Mutants of a minibinder against a helix-turn-helix DNA-binding domain protein

The binder covered a mostly helical surface of its target, a helix-turn-helix DNA-binding domain protein. This surface combined nonpolar side chains (alanine, leucine, isoleucine, phenylalanine and valine) with polar and charged ones, including a glutamate and an arginine.

Target sequence: MITENQAKALASLLHEIRPKWSIPAMLKLLEKNHTHPAPFHDITVAAVTAARDPKVETPGAIFIDQRFWPAETKTYLPKPPPCADHIGESATNCRSCWADVKTGLRPVEAIGKHHQPESEDDNEPPASP

Starting binder sequence: SLKEEYLEKMYKLAEEAERVLKEKGASEKEIEEHKKLLYEAIEILKGLPEDKVADFRLGYIFFKVIVKFIKEGNFEDAYILAMILVDEVKNN

Structure prediction before any mutation:
């Protein structure tokens, strides 16, 4: 799923590539598809691929035609993962994760990944009283 | 030329990106990873003939949005856009 800010940026990007794809129309399309499960990277690649293809006349094709979408196993571009727990932080250098490491709440190996506080003790079933 | 104008704008935006990344407290490694992609894209575009105006303009558009994300503290999405741009200009 993409955020509202990501959608605004993507709409501006697509309009600059294809001037006939108006910003209001792009925002409406992205709002209509805001629950689409693909992350920003995959939506952006598909959208830019479609926008640069002169045979694509309408932007709705982005969400209909699978040929613009990377194959599950081999079309993803190399990227740093985002921090799974902290918005706006890189997984490779998340300051919030580093703060947790300093206080013993997160192992260094979990920087940038999802981490539950109880992972430092096991996921035991509760003892019966 | 339009090529030179777009490239100059991209160089200024790359300098601004580095400045804002430092201001926002990105690590030296994270700053270098972003810079590497931005300057890689510029170098590929410099190698294109001057009549590839659409590609120079594409680079400029991407750089503007990348800097916007960096100013918002969204280094991850900025990096994603930089990677996408490098791949797009390589396919010329």
């Amino acid at each position: 799923m993409i955020t509202e800010n990501q959608a605004k940026a993507l709409a501006s990007l697509l309009h600059e590539i294809r001037p006939k794809w108006s910003i209001p129309a792009m925002l409406k399309l992205l709002e209509k598809n805001h629950t689409h499960p693909a992350p920003f990277h995959d939506i952006t690649v598909a959208a830019v691929t479609a926008a640069r293809d002169p045979k694509v006349e309408t932007p709705g094709a982005i969400f209909i035609d699978q040929r613009f979408w990377p194959a599950e196993t081999k079309t993803y571009l190399p990227k740093p993962p985002p921090c799974a727990d902290h918005i706006g932080e890189s997984a490779t250098n998340c300051r919030s994760c580093w703060a947790d490491v300093k206080t013993g709440l997160r192992p260094v190996e979990a920087i940038g990944k999802h981490h539950q506080p109880e992972s430092e003790d096991d996921n035991e079933p509760p003892a019966s009283p | 030329s339009l090529k030179e104008e777009y490239l100059e704008k991209m160089y200024k935006l790359a300098e601004e990106a580095e400045r804002v990344l430092k201001e926002k407290g990105a690590s030296e490694k994270e700053i270098e990873e972003h810079k590497k992609l931005l300057y890689e894209a510029i170098e590929i575009l410099k190698g294109l003939p001057e009549d590839k105006v659409a590609d120079f303009r594409l680079g400029y558009i991407f750089f503007k949005v990348i800097v916007k994300f960096i100013k918002e503290g969204n280094f991850e999405d900025a990096y994603i856009l930089a990677m996408i741009l490098v791949d797009e200009v390589k396919n010329n």

The 92-residue binder engaged through helices 3 and 4. Its Leu58, Phe62, Leu81 and Ile84 covered nonpolar parts of the target, while its Asp55 and Glu88 formed salt bridges with target Arg52. All structures and outcomes here were computed, and none was measured.

1. Glu72Tyr/Asp87Phe was predicted to diminish binding relative to the starting design. Neither acidic residue, on helices 3 and 4 respectively, had held a steady target contact. The mutant could not be placed reliably, so the cost of the aromatic replacements went unexplained.

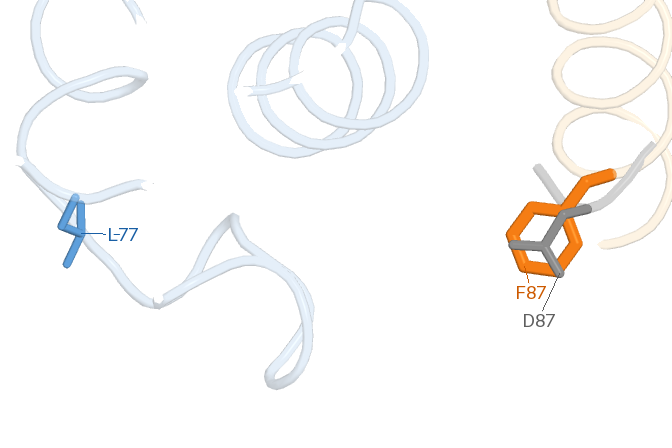
Asp87Phe near target Leu77, with the old side chain in gray, the new one in orange and the target residue in blue. Throughout, dashed lines are the polar contacts of just the one model drawn; the text counts only contacts that most of the models share.

2. Lys24Tyr left predicted binding about the same. The binder shifted on the target, but neither side chain at this helix 1 position made a lasting contact. The starting design was retained.

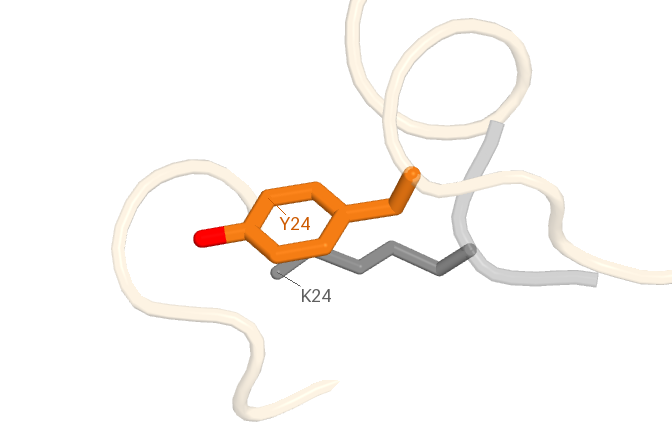
Lys24Tyr, with no target residue near enough to draw.

3. Phe69Asp/Asp77Ser made little difference to the modelled interaction and was set aside. Binder Phe69 had rested against target Ala9, and binder Asp77 against target Phe40 and Gln6, hydrogen-bonding to the latter. The replacements only grazed these partners. In the shifted pose, binder Val65 and Asn74 reached target Ala9 and Asn5 respectively, perhaps compensating.

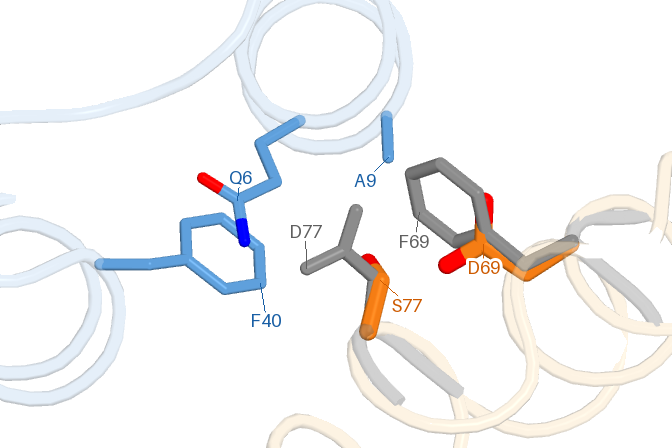
Phe69Asp/Asp77Ser with target Gln6, Ala9 and Phe40, the old binder overlaid on the new pose.

4. Glu72Gln was predicted to boost binding and gave the best design so far. It removed a negative charge from helix 3, but neither side chain touched the target consistently, so the contacts did not explain the gain.

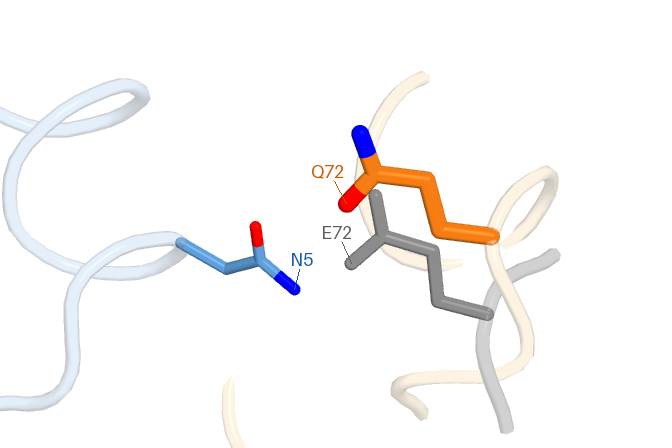
Glu72Gln with target Asn5.

5. Lys68Arg/Ile84Leu/Glu88Pro was a far poorer predicted binder than the best design so far. Binder Lys68 had brushed target Ser12, binder Ile84 had lain against target His41, Thr44 and Val45, and binder Glu88 had paired with target Arg52. No dependable pose emerged. Proline cannot form that salt bridge and may have distorted helix 4, though its effect was not isolated.

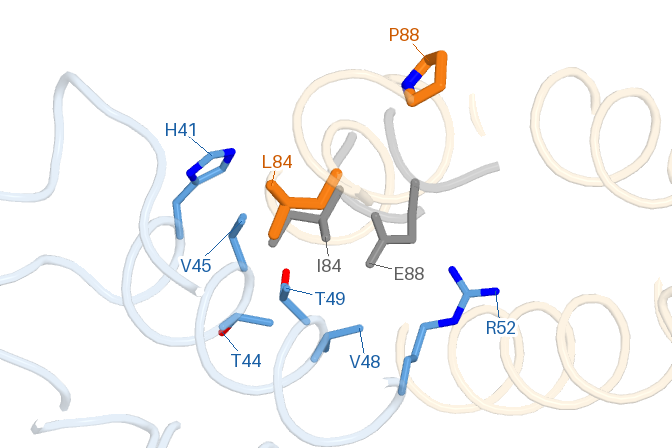
Ile84Leu/Glu88Pro overlaid on the earlier pose, with target His41, Thr44, Val45 and Arg52.

6. With Ile61Thr/Phe62Arg/Leu81Pro, predicted binding was much weaker. Binder Ile61 had contacted target Glu16 and Ile17, binder Phe62 target Leu13 and Val48, and binder Leu81 target Phe40. The new placement was uncertain. Polar groups facing a largely nonpolar patch and a proline within helix 4 were both plausible causes.

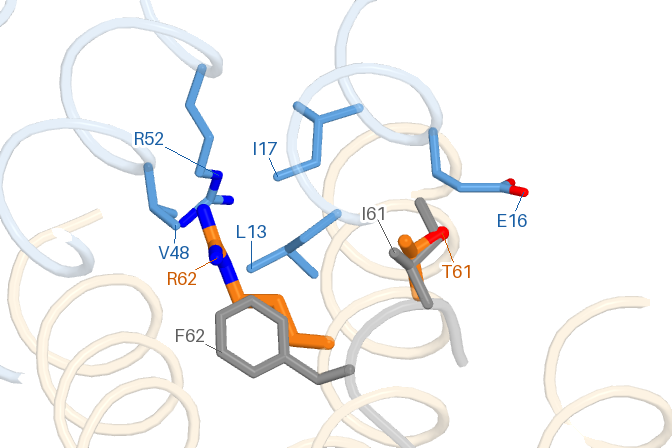
Ile61Thr/Phe62Arg overlaid on the earlier pose, with target Leu13, Glu16, Ile17 and Val48.

7. Ile80Gln weakened the modelled interaction. On helix 4, isoleucine had leaned on target Phe40 and His41, whereas glutamine kept only Phe40. The polar side chain apparently gave up packing without gaining a hydrogen bond.

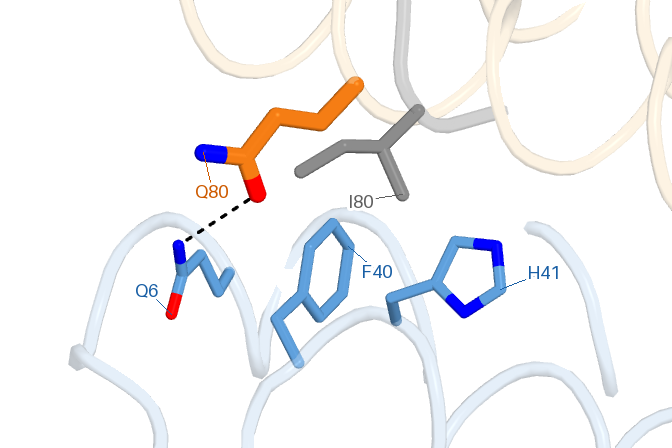
Ile80Gln with target Gln6, Phe40 and His41.

8. Lys64Leu/Phe69Arg/Asp77Glu was predicted to destabilize the complex severely. Binder Lys64 had formed a salt bridge with target Glu16, binder Phe69 had covered target Ala9 and Phe40, and binder Asp77 had hydrogen-bonded to target Gln6. Losing the charge pair may have contributed, but the mutant had no trustworthy pose to examine.

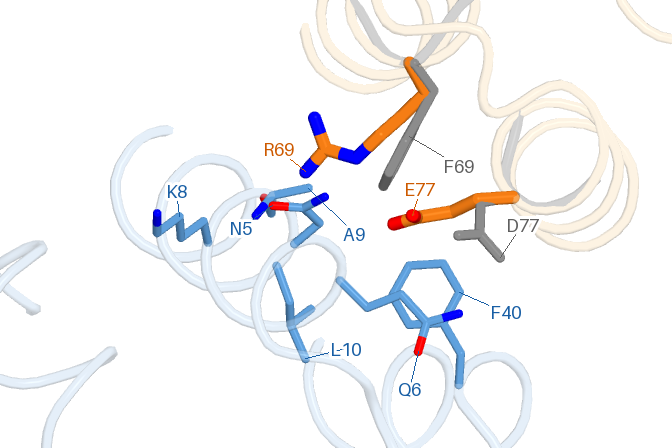
Phe69Arg/Asp77Glu overlaid on the earlier pose, with target Asn5, Gln6, Ala9 and Phe40.

9. Phe69Asp/Ile84Ala was a far better predicted binder, and both mutations were carried forward with Gln72. Binder Asp69 only skimmed target Ala9, and binder Ala84 kept just target Thr44. Elsewhere, however, binder Leu58, Phe62 and Val65 gained contacts with target Val48, Thr44 and Ala9 respectively. Smaller side chains may have let helix 3 settle closer. Phe69Asp had brought no net gain alongside Asp77Ser, and neither mutation was tested alone.

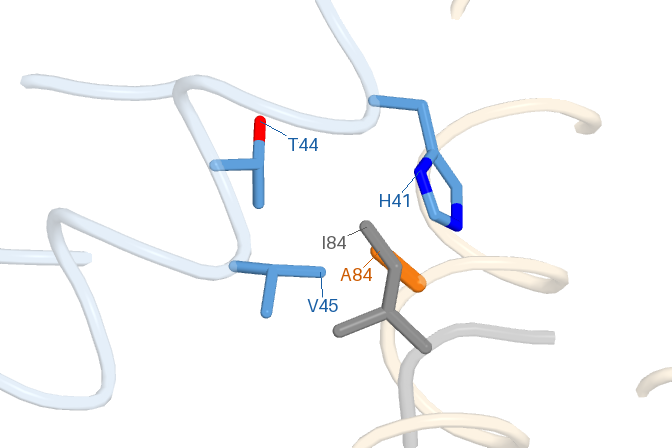
Ile84Ala with target His41, Thr44 and Val45.

10. Asn74Phe/Ile80Gln/Asp87Tyr strengthened predicted binding and became the best design so far. In a binder loop, Phe74 lay against target Asn5, which asparagine had hardly reached. Binder Gln80 hydrogen-bonded to the backbone of target Phe40 and His41 while packing against both. Binder Tyr87 traded aspartate's hydrogen bond to target His41 for contact with target Val45 and Pro70.

Binder Asp69 and Asp77 also gained hydrogen bonds to target Asn5, and binder Met83 met target His41, while binder Ile61 and Asp77 lost touch with target Ile17 and Phe40 respectively. Ile80Gln had been unfavorable alone, so its new bonds may have depended on changed neighbors such as Ala84.

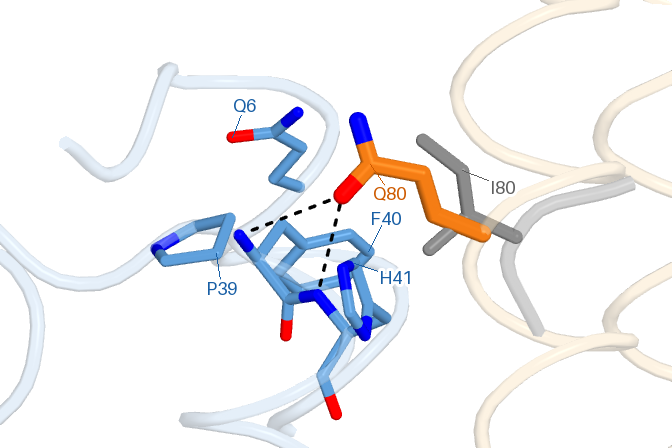
Ile80Gln with target Gln6, Pro39, Phe40 and His41.

11. Lys9Glu/Glu88Leu left predicted binding essentially unchanged and was not kept. Binder position 9, on helix 1, had no steady contact either way. Binder Leu88 lost glutamate's hydrogen bond to target Thr49 and salt bridge with target Arg52, but retained target Val48 and added Val45. Nonpolar contact may have offset the polar losses.

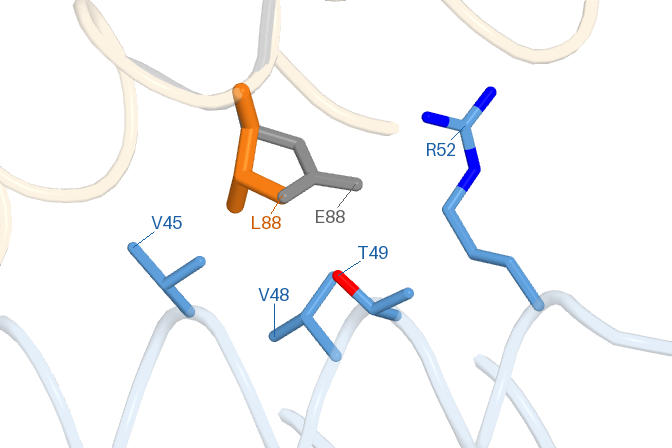
Glu88Leu with target Val45, Val48, Thr49 and Arg52.

12. Tyr87His was a comparable predicted binder, and tyrosine stayed. Both rings rested on target Val45 and Pro70, suggesting that either could cover this patch.

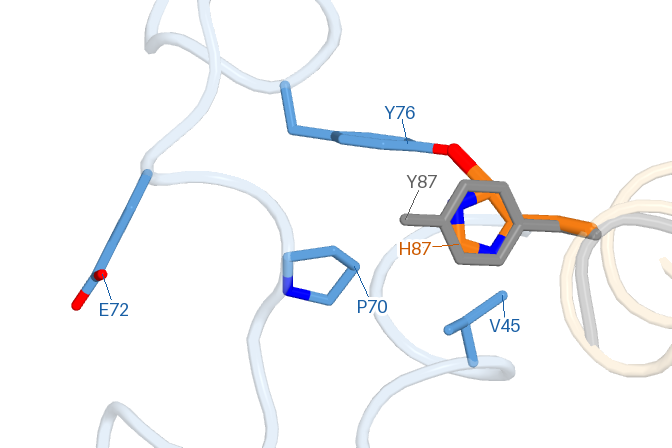
Tyr87His with target Val45, Pro70, Glu72 and Tyr76.

13. With Phe74Leu/Gln80Glu, the modelled interaction held about level, and neither mutation was adopted. Binder Leu74 still touched target Asn5, and binder Glu80 kept the backbone hydrogen bonds while adding a bond to target His41. Binder Asp69 and Asp77 lost their bonds to target Asn5, possibly cancelling any benefit.

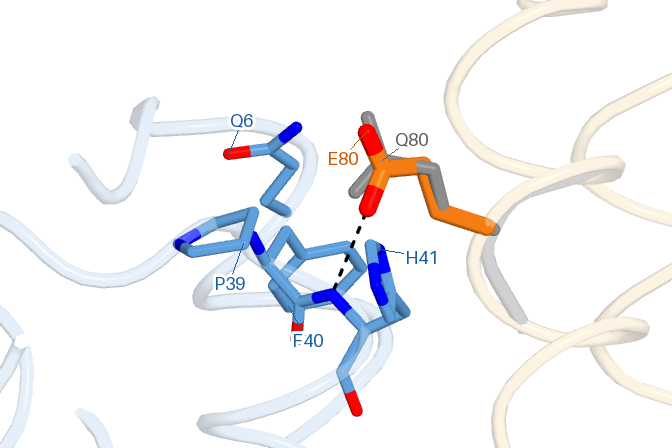
Gln80Glu with target Gln6, Pro39, Phe40 and His41.

14. Asp69Gln/Ala84Arg was predicted to diminish binding sharply. Binder Gln69 exchanged a hydrogen bond to target Asn5 for one to target Gln6 and touched target Phe40. Binder Arg84 left target His41 and Thr44 for target Val45 and a salt bridge with target Glu72.

The pose shifted, bringing binder Val65 and Asp77 onto target Phe40 and moving binder Phe74 from target Asn5 to Gln6. Binder Leu58 and Phe62 lost the contacts gained in mutant 9, suggesting that the longer side chains disturbed the close fit.

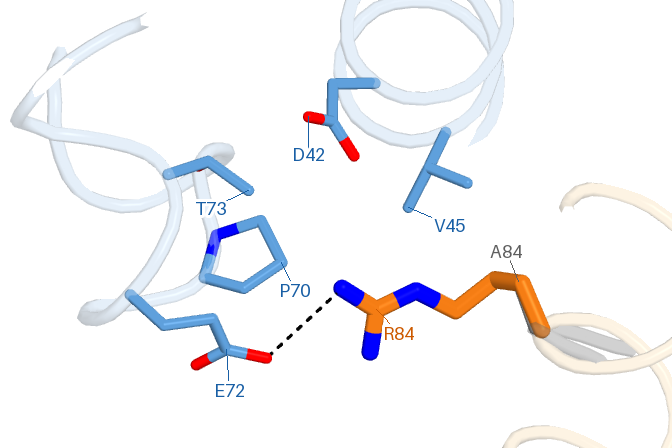
Ala84Arg with target Asp42, Val45, Pro70 and Glu72, the old binder overlaid on the new pose.

15. Leu81Trp/Tyr87Val made the modelled interaction much weaker. Binder Trp81 reached beyond target Phe40 to Ala9, Leu10, Leu13 and Thr44, but binder Val65 lost target Ala9 and Leu13. Binder Val87 kept target Val45 without Pro70. The bulky indole may have crowded out helix 3, although losing the ring at position 87 could also have mattered.

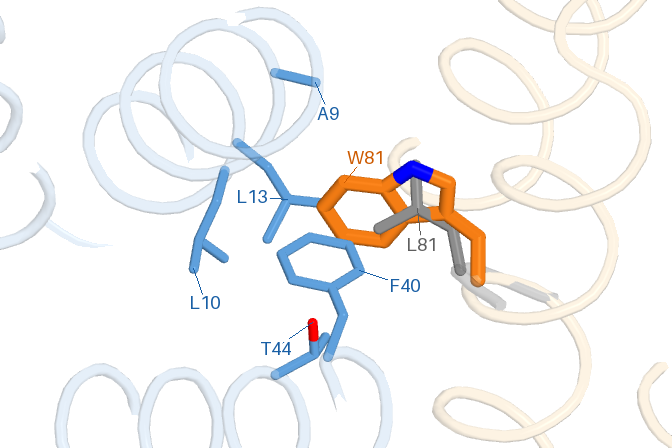
Leu81Trp with target Ala9, Leu10, Leu13, Phe40 and Thr44.

16. Gln80Glu had no clear effect on predicted binding, so glutamine remained. Glutamate still lay against target Phe40 and His41 and bonded to the His41 backbone. It swapped the Phe40 backbone bond for a further bond to His41, apparently an even trade.

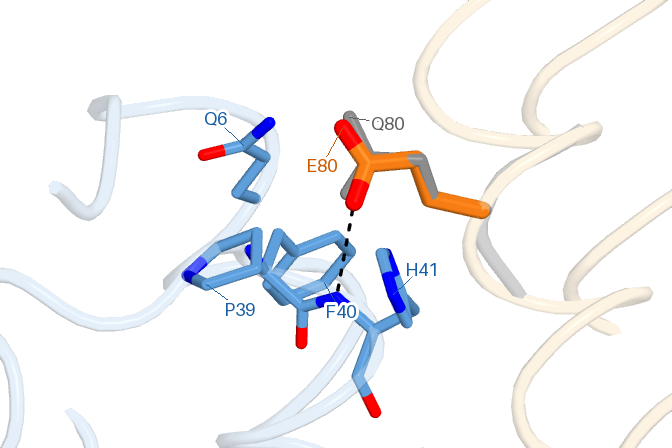
Gln80Glu beside target Gln6, Pro39, Phe40 and His41.

The best design overall was mutant 10, a far better predicted binder than the start, with a confidently modelled interface. It carried Phe69Asp/Glu72Gln/Asn74Phe/Ile80Gln/Ile84Ala/Asp87Tyr.

Final binder sequence: SLKEEYLEKMYKLAEEAERVLKEKGASEKEIEEHKKLLYEAIEILKGLPEDKVADFRLGYIFFKVIVKDIKQGFFEDAYQLAMALVYEVKNN

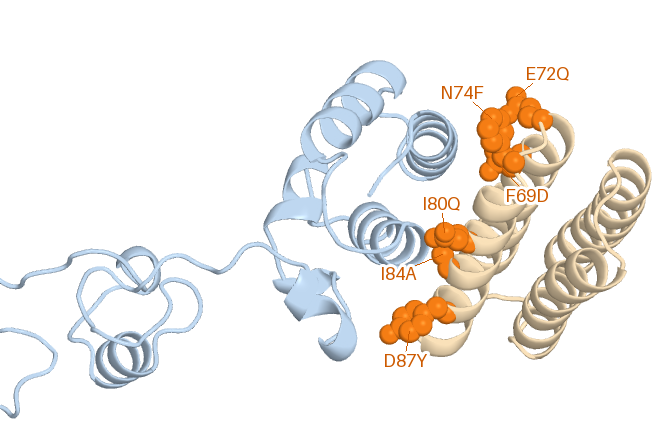
The final complex, with the target in pale blue, the binder in pale orange and side chains that differ from the start as orange spheres.

For this target, the predictions favored a close nonpolar fit: binder Leu58, Ile61, Phe62 and Val65 across target Ala9, Leu13, Ile17, Thr44 and Val48, with binder Leu81 against target Phe40. Small side chains at binder positions 69 and 84, aspartate and alanine, were favored as a pair. So was the combination of a nonpolar residue at binder position 74, glutamine or glutamate at 80 to bond with the target backbone, and a ring at 87 over target Val45 and Pro70. Glutamine was preferred to glutamate at binder position 72, for no evident reason.

Around this core, binder Lys64 paired with target Glu16, binder Asp77 bonded to target Asn5 and Gln6, and binder Asp55 and Glu88 paired with target Arg52, although leucine was tolerated at 88. Judging from combined mutations, the predictions argued against prolines in helix 4, polar replacements in the nonpolar core, and bulkier residues at binder positions 81 and 84, even when these made new contacts of their own.